# A nanobody against a winged helix-turn-helix protein

The starting design is a nanobody with no reliably modelled position on its target, a winged helix-turn-helix domain-containing protein from Syntrophoarchaeum. All structures and changes in binding described here are computed, and none has been checked by experiment.

Target sequence: MEERIGITAGKVWHLLSERGELALTNIVKEIDEPPSMVYMAIGWLAREGKLEFMASRRGRGQRVVLKGW

Starting nanobody: QVQLQESGGGLVQPGGSLRLSCSASGSSISGYVMGWYRQALGKQRELVANITSGNITNYIDSVKGRFTISRDNAKNMVYLQMNSLKPEDTAVYFCNAETLSLGRFGRFYSYWGQGTQVTVSS

The predicted pose of the binder on its target:
């Protein structure tokens, strides 16, 4: 479990580094890991202070970017 | 492990320009977020600019429009073009490389150069 979260967090971080800001749903869709694992990895990155979250203009879902971008 | 070496610092008059270079060795920088930080005498080190592996750039407000960060992954180099220099830009400038390991427990690695002095003075 912990190993899988770390691996998935790496995939999410590198995806955001390559692409910039993405919708949460797009991150889940693009990462070849179960959605639950992707959300746990995002939670871990957020706890580490590595992400920023923004509301969608339509008020649905969230968008995510590496902190400071 | 990445080893970083800055160069290109020096003394310049206000309004002048300098180009800082950061040479990386040991690993490719292609998977890293690269950055320039500066530390003025008696101050804390502060971010100046960084650039993602996807070439997305970010600058602090005080340098926007004057400084440009760029990277050349093929040469393992990062640059900071500094134009319209002001006395308040005087500092030691440090190159930084940061990545998240894709390994077992996910770990952020951060590597620093030794710094290059930039002095803006008439």
């Amino acid at each position: 479990m912990e190993e899988r979260i770390g691996i998935t967090a790496g995939k999410v971080w590198h995806l955001l580094s390559e692409r910039g800001e993405l919708a949460l749903t797009n991150i889940v869709k693009e990462i070849d890991e179960p959605p639950s694992m992707v959300y746990m990895a995002i939670g871990w990155l957020a706890r580490e202070g590595k992400l920023e979250f923004m509301a969608s203009r339509r008020g649905r879902g969230q968008r995510v970017v590496l902190k400071g971008w | 492990q990445v080893q970083l070496q800055e160069s290109g610092g020096g003394l310049v008059q206000p309004g002048g320009s300098l180009r800082l270079s950061c040479s990386a060795s040991g690993s490719s920088i292609s998977g890293y977020v690269m950055g320039w930080y500066r530390q003025a005498l008696g101050k804390q080190r502060e971010l100046v600019a960084n650039i993602t592996s996807g070439n997305i750039t970010n600058y602090i407000d005080s340098v926007k429009g004057r400084f440009t960060i760029s990277r050349d992954n093929a040469k393992n180099m990062v640059y900071l073009q500094m134009n319209s220099l002001k006395p308040e830009d005087t500092a030691v400038y440090f190159c930084n490389a940061e990545t998240l390991s894709l390994g077992r427990f996910g770990r952020f690695y951060s590597y620093w150069g030794q710094g290059t002095q930039v002095t803006v003075s008439s």

Residues are numbered sequentially along each chain, without an antibody numbering scheme. Each variant is made from the best design so far and compared with it.

## The CDR2 and CDR3 loops

Threonine in place of Ser53, in the binder's CDR2, leaves predicted binding about the same. The mutation keeps the hydroxyl and adds a methyl group, but neither version has a dependable placement from which to read contacts.

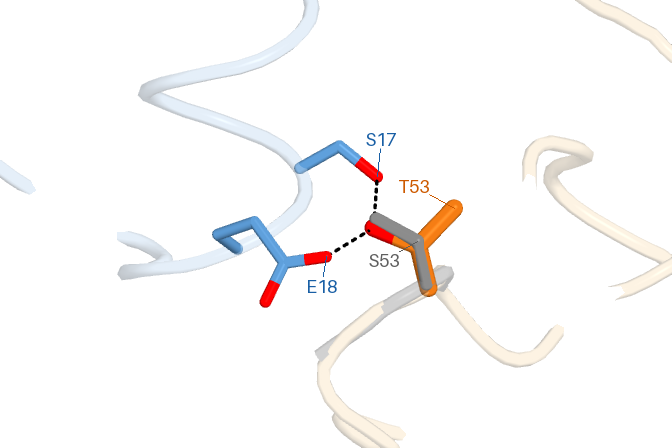
Threonine (orange) in place of the binder's Ser53 (gray), with target Ser17 and Glu18 (blue). Here and below, any dashes link polar atoms that lie close in one sampled model; some don't hold up in repeat predictions, and the text doesn't count them.

In CDR3, valine in place of Gly106 is neither favored nor disfavored by the calculation. Valine restricts the backbone more than glycine does, yet the nanobody's position remains uncertain.

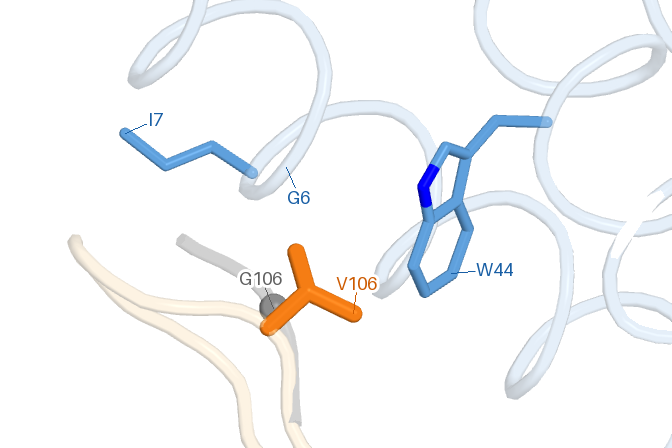
Valine in place of Gly106, with target Gly6, Ile7 and Trp44.

Tyrosine in place of Arg104, also in CDR3, is expected to make little difference to affinity. Trading a positive charge for an aromatic ring does not settle the complex.

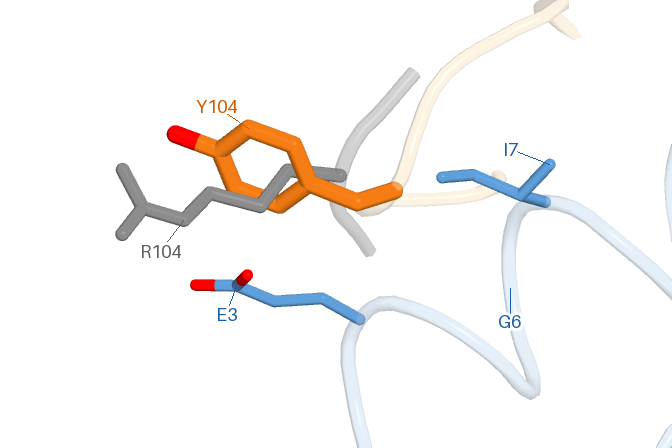
Tyrosine in place of Arg104, with target Glu3, Gly6 and Ile7.

The variant with proline in place of Leu100, in the same loop, is expected to be a weaker binder. No reliable contacts explain this, though proline offers less hydrophobic reach and may distort the loop.

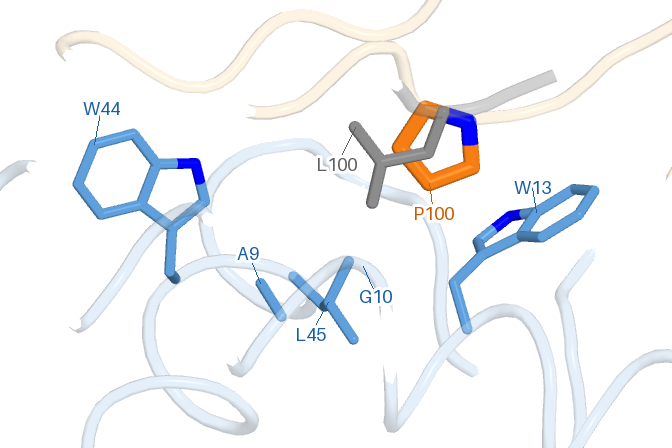
Proline in place of Leu100, with target Trp13, Trp44 and Leu45.

With aspartate in place of Asn50, in CDR2, the prediction is essentially unchanged. The side chain gains a negative charge at nearly the same size, and the binding arrangement stays unresolved.

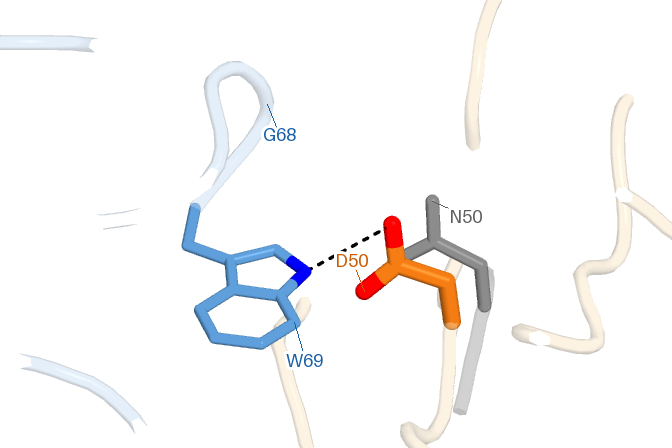
Aspartate in place of Asn50, with target Gly68 and Trp69.

Lysine in place of Arg104 is neutral in the calculation. CDR3 keeps its positive charge but still finds no definite seat, and the starting nanobody remains the best design so far.

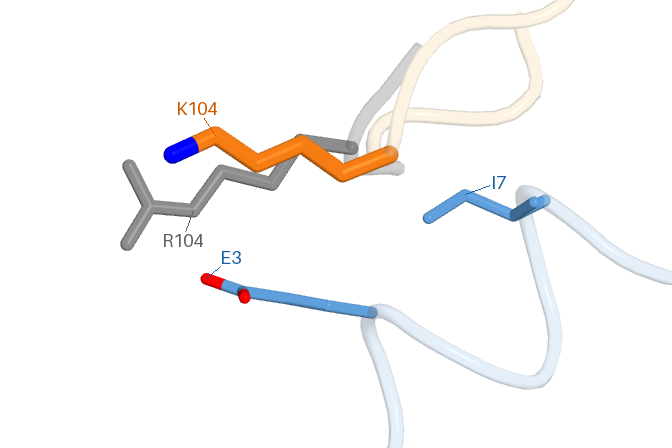
Lysine in place of Arg104, with target Glu3 and Ile7.

Phenylalanine in place of Asn50 is favored by the calculation and is carried forward. The nanobody now takes up a defined position, with the new ring against target Lys67 and Gly68. Glycine leaves its backbone accessible, so a broad, flat ring probably covers this loop better than the small, polar asparagine or aspartate can.

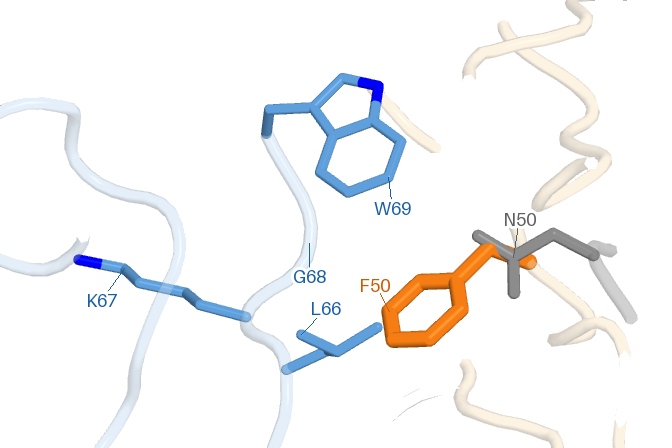
Phenylalanine in place of Asn50, with target Leu66, Lys67, Gly68 and Trp69.

Further along CDR2, arginine in place of Asn58 is expected to enhance affinity, and it is kept. Asparagine makes no lasting contact, whereas arginine forms a salt bridge with target Glu52, lies against Val65 and Trp69, and hydrogen-bonds to the backbone of Leu66. A long aliphatic stem with a charged, hydrogen-donating tip seems well matched to this mixed surface. Elsewhere, binder Leu47 and Phe50 gain contact with target Trp69, and binder Arg104 pairs with target Glu3.

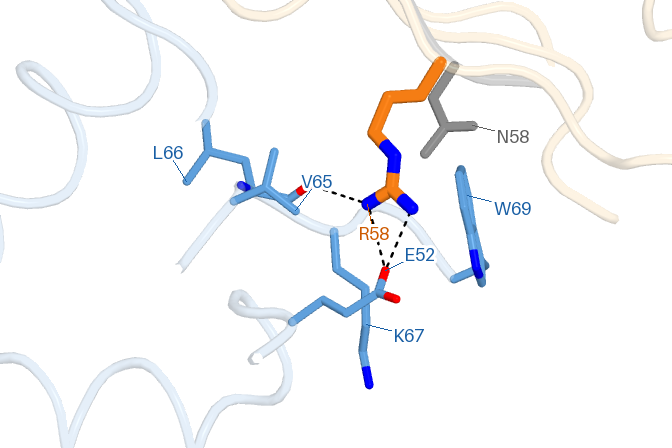
Arginine in place of Asn58, with target Glu52, Val65, Leu66 and Trp69.

## Along the target helix bearing Trp13

With phenylalanine in place of Leu100, the modelled interface improves, and this variant becomes the best design so far. In the now defined complex, leucine touches target Ala9, Gly10, Trp13 and Trp44, while its backbone hydrogen-bonds to His14. Phenylalanine preserves all of this and also reaches target Leu45. The larger ring probably fills the hydrophobic hollow between the helices more completely, although binder Leu102 loses contact with target Gly10.

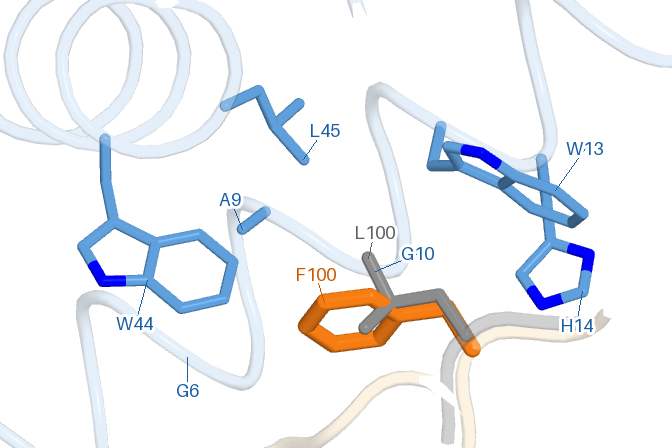
Phenylalanine in place of Leu100, with target Ala9, Gly10, Trp13, Trp44 and Leu45.

Leucine in place of Gly31, in CDR1, leaves expected affinity about level and is not kept. Both residues only graze target Trp13 and His14, so the added bulk apparently finds little to engage. A new contact between binder Thr99 and target Trp13 brings no clear benefit.

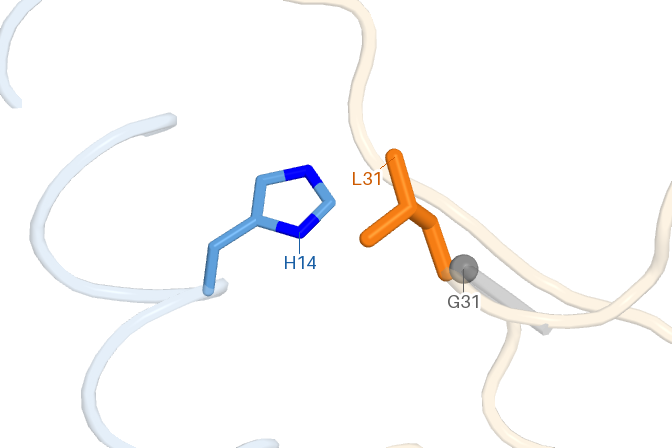
Leucine in place of Gly31, with target His14.

Arginine in place of Ser53 is disfavored by the calculation. Serine hydrogen-bonds to target Ser17 and Glu18. Arginine still bonds to Ser17, forms a salt bridge with Glu18 and reaches the backbone of His14, while binder Val33 and Tyr37 gain contacts with target Ser17 and Trp69, respectively. However, binder Gly54 loses its backbone bond to target Ser17, binder Thr52 shifts its bond from the backbone of Ser17 to that of Glu18, and binder Leu47 leaves target Gly68. The large side chain may disturb a close-fitting network that is worth more than the added contacts, and serine stays.

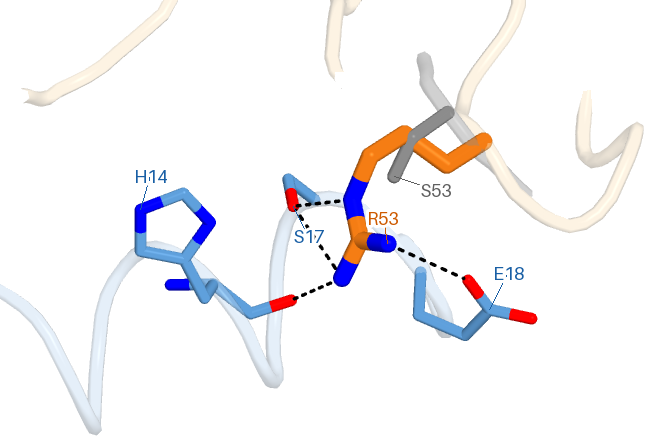
Arginine in place of Ser53, with target His14, Ser17 and Glu18.

## The target's strands and the hollow between its helices

Leucine in place of Arg58 is expected to reduce affinity sharply. Arginine's links to target Glu52, Val65, Leu66 and Trp69 vanish, and leucine establishes nothing lasting in return. Binder Phe50 also loses target Lys67, and binder Ser53 loses its bond to target Glu18. Since neither asparagine nor leucine engages this site, it appears to call for arginine's combination of reach, charge and hydrogen bonding.

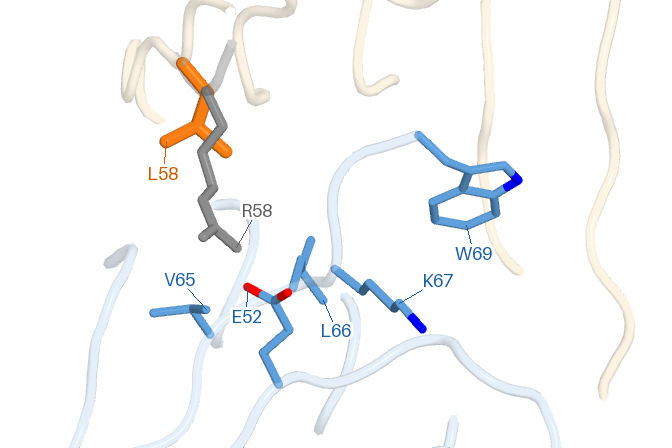
Leucine in place of Arg58, with target Glu52, Val65, Leu66 and Trp69.

With leucine in place of Phe108, in CDR3, the modelled interface deteriorates. Phenylalanine spans target Trp13, Trp44, Leu45 and Lys50, whereas leucine retains only Trp13 and Lys50. Binder Arg58 also slips off target Val65. Leucine is hydrophobic too, but is probably too small to bridge the two tryptophans.

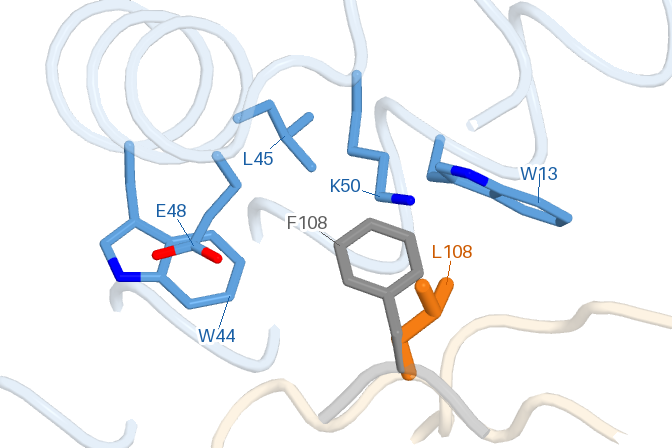
Leucine in place of Phe108, with target Trp13, Trp44, Leu45 and Lys50.

The variant with serine in place of Phe100 is expected to be a far weaker binder. Without the ring that sits among target Ala9, Gly10, Trp13, Trp44 and Leu45, the whole nanobody can no longer be placed reliably. A small polar group presumably leaves the hollow unfilled. Together with the leucine and proline results, this suggests an anchor that depends on hydrophobic bulk. Arg58, Phe100 and Phe108 all remain in the binder.

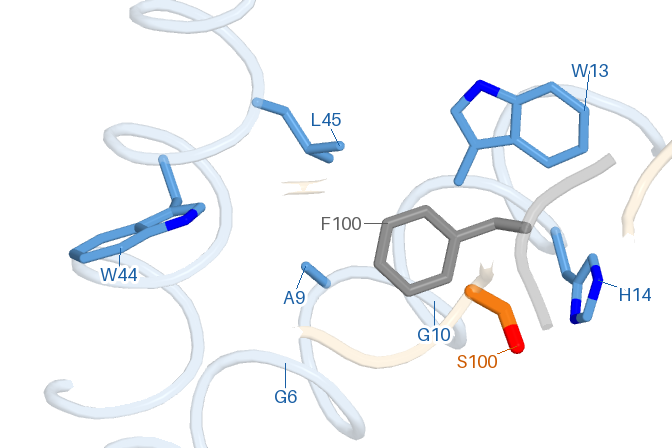
Serine in place of Phe100, with target Ala9, Gly10, Trp13, Trp44 and Leu45.

## The margins of the interface

Lysine in place of Phe105, in CDR3, has no clear effect on predicted affinity and is not adopted. Phenylalanine only brushes target Glu3. Lysine could in principle pair with that acid, but it makes no persistent contact, perhaps because its flexible side chain is equally well accommodated in water.

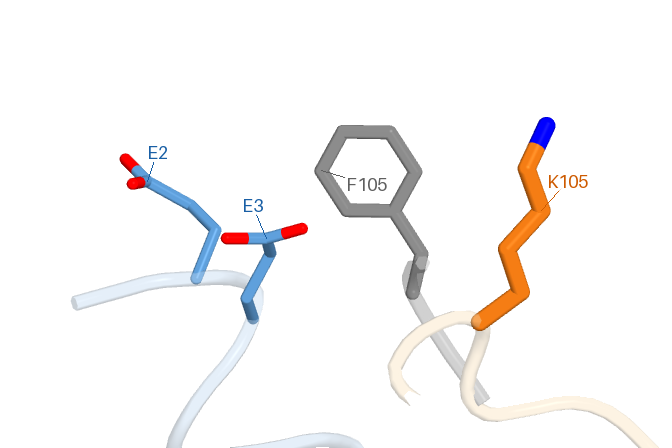
Lysine in place of Phe105, with target Glu2 and Glu3.

Histidine in place of Ile56, in CDR2, is expected to give a stronger binder and is carried forward. Isoleucine rests against target Arg19 and Gly20, where the helix runs into a loop. Histidine keeps those contacts and adds hydrogen bonds to the backbone of target Glu18 and Arg19. Helix ends expose unpaired backbone groups, which may explain why a polar ring suits this spot better than a hydrocarbon.

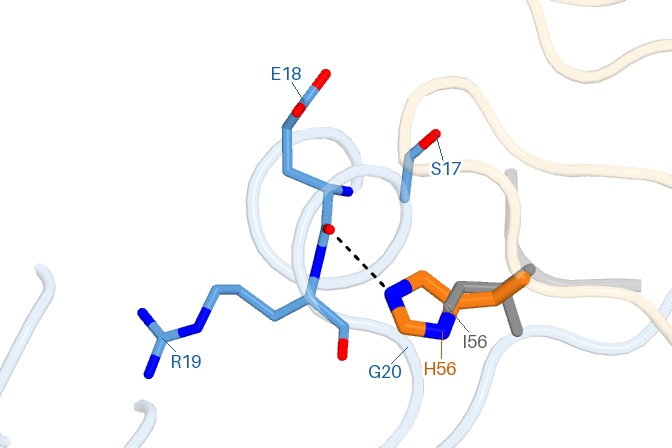
Histidine in place of Ile56, with target Glu18, Arg19 and Gly20.

With tyrosine in place of Leu102, in CDR3, the modelled interface holds steady. Leucine lies against target His14 and, in this design, once again against Gly10. Tyrosine touches the same residues, and its ring and hydroxyl find no new partner, so leucine is retained.

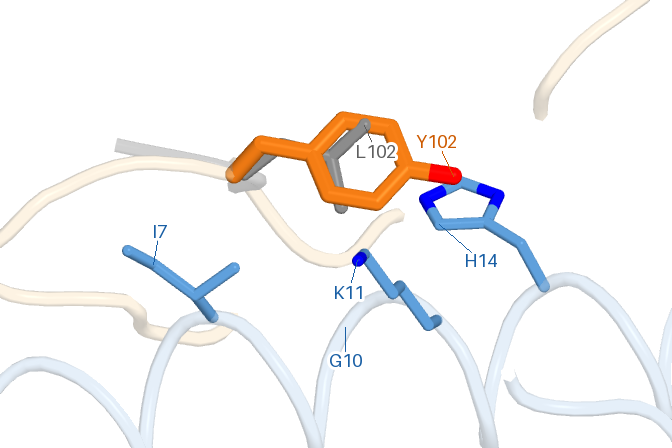
Tyrosine in place of Leu102, with target Ile7, Gly10, Lys11 and His14.

## The interface as a whole

The best design overall carries phenylalanine in place of Asn50, histidine in place of Ile56, arginine in place of Asn58 and phenylalanine in place of Leu100. It is expected to be a far stronger binder than the starting nanobody, and its interface is modelled with confidence.

Final nanobody: QVQLQESGGGLVQPGGSLRLSCSASGSSISGYVMGWYRQALGKQRELVAFITSGNHTRYIDSVKGRFTISRDNAKNMVYLQMNSLKPEDTAVYFCNAETFSLGRFGRFYSYWGQGTQVTVSS

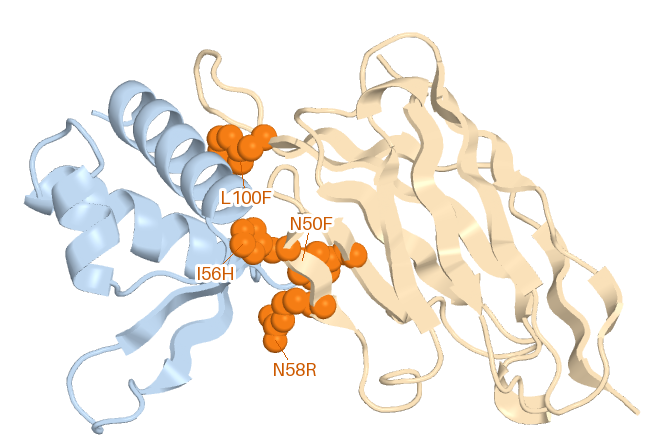
The final complex, with the target pale blue, the binder pale orange and the side chains that differ from the start as orange spheres.

Against this target, the predictions favor large aromatic side chains at binder positions 100 and 108, filling the hydrophobic site around target Trp13, Trp44 and Leu45. They favor another ring at binder position 50, which joins framework Leu47 against the target's C-terminal loop, and arginine at position 58 to reach target Glu52 and the backbone of Leu66. Near the target's helix end, they favor hydrogen bonding from a compact serine at binder position 53, flanked by Thr52 and Gly54, and from histidine at 56.

Salt bridges from binder Glu98 to target Lys50 and from binder Arg104 to target Glu3 also appear in the model, but their worth is uncertain: Glu98 is never varied, and Arg104 is varied only before the complex takes shape. The mutations tried at binder positions 31, 102 and 105 make little predicted difference. The calculations argue against proline or serine at 100, a smaller aliphatic side chain at 108, a shorter uncharged one at 58, and bulky arginine at 53, even though it offers a new salt bridge.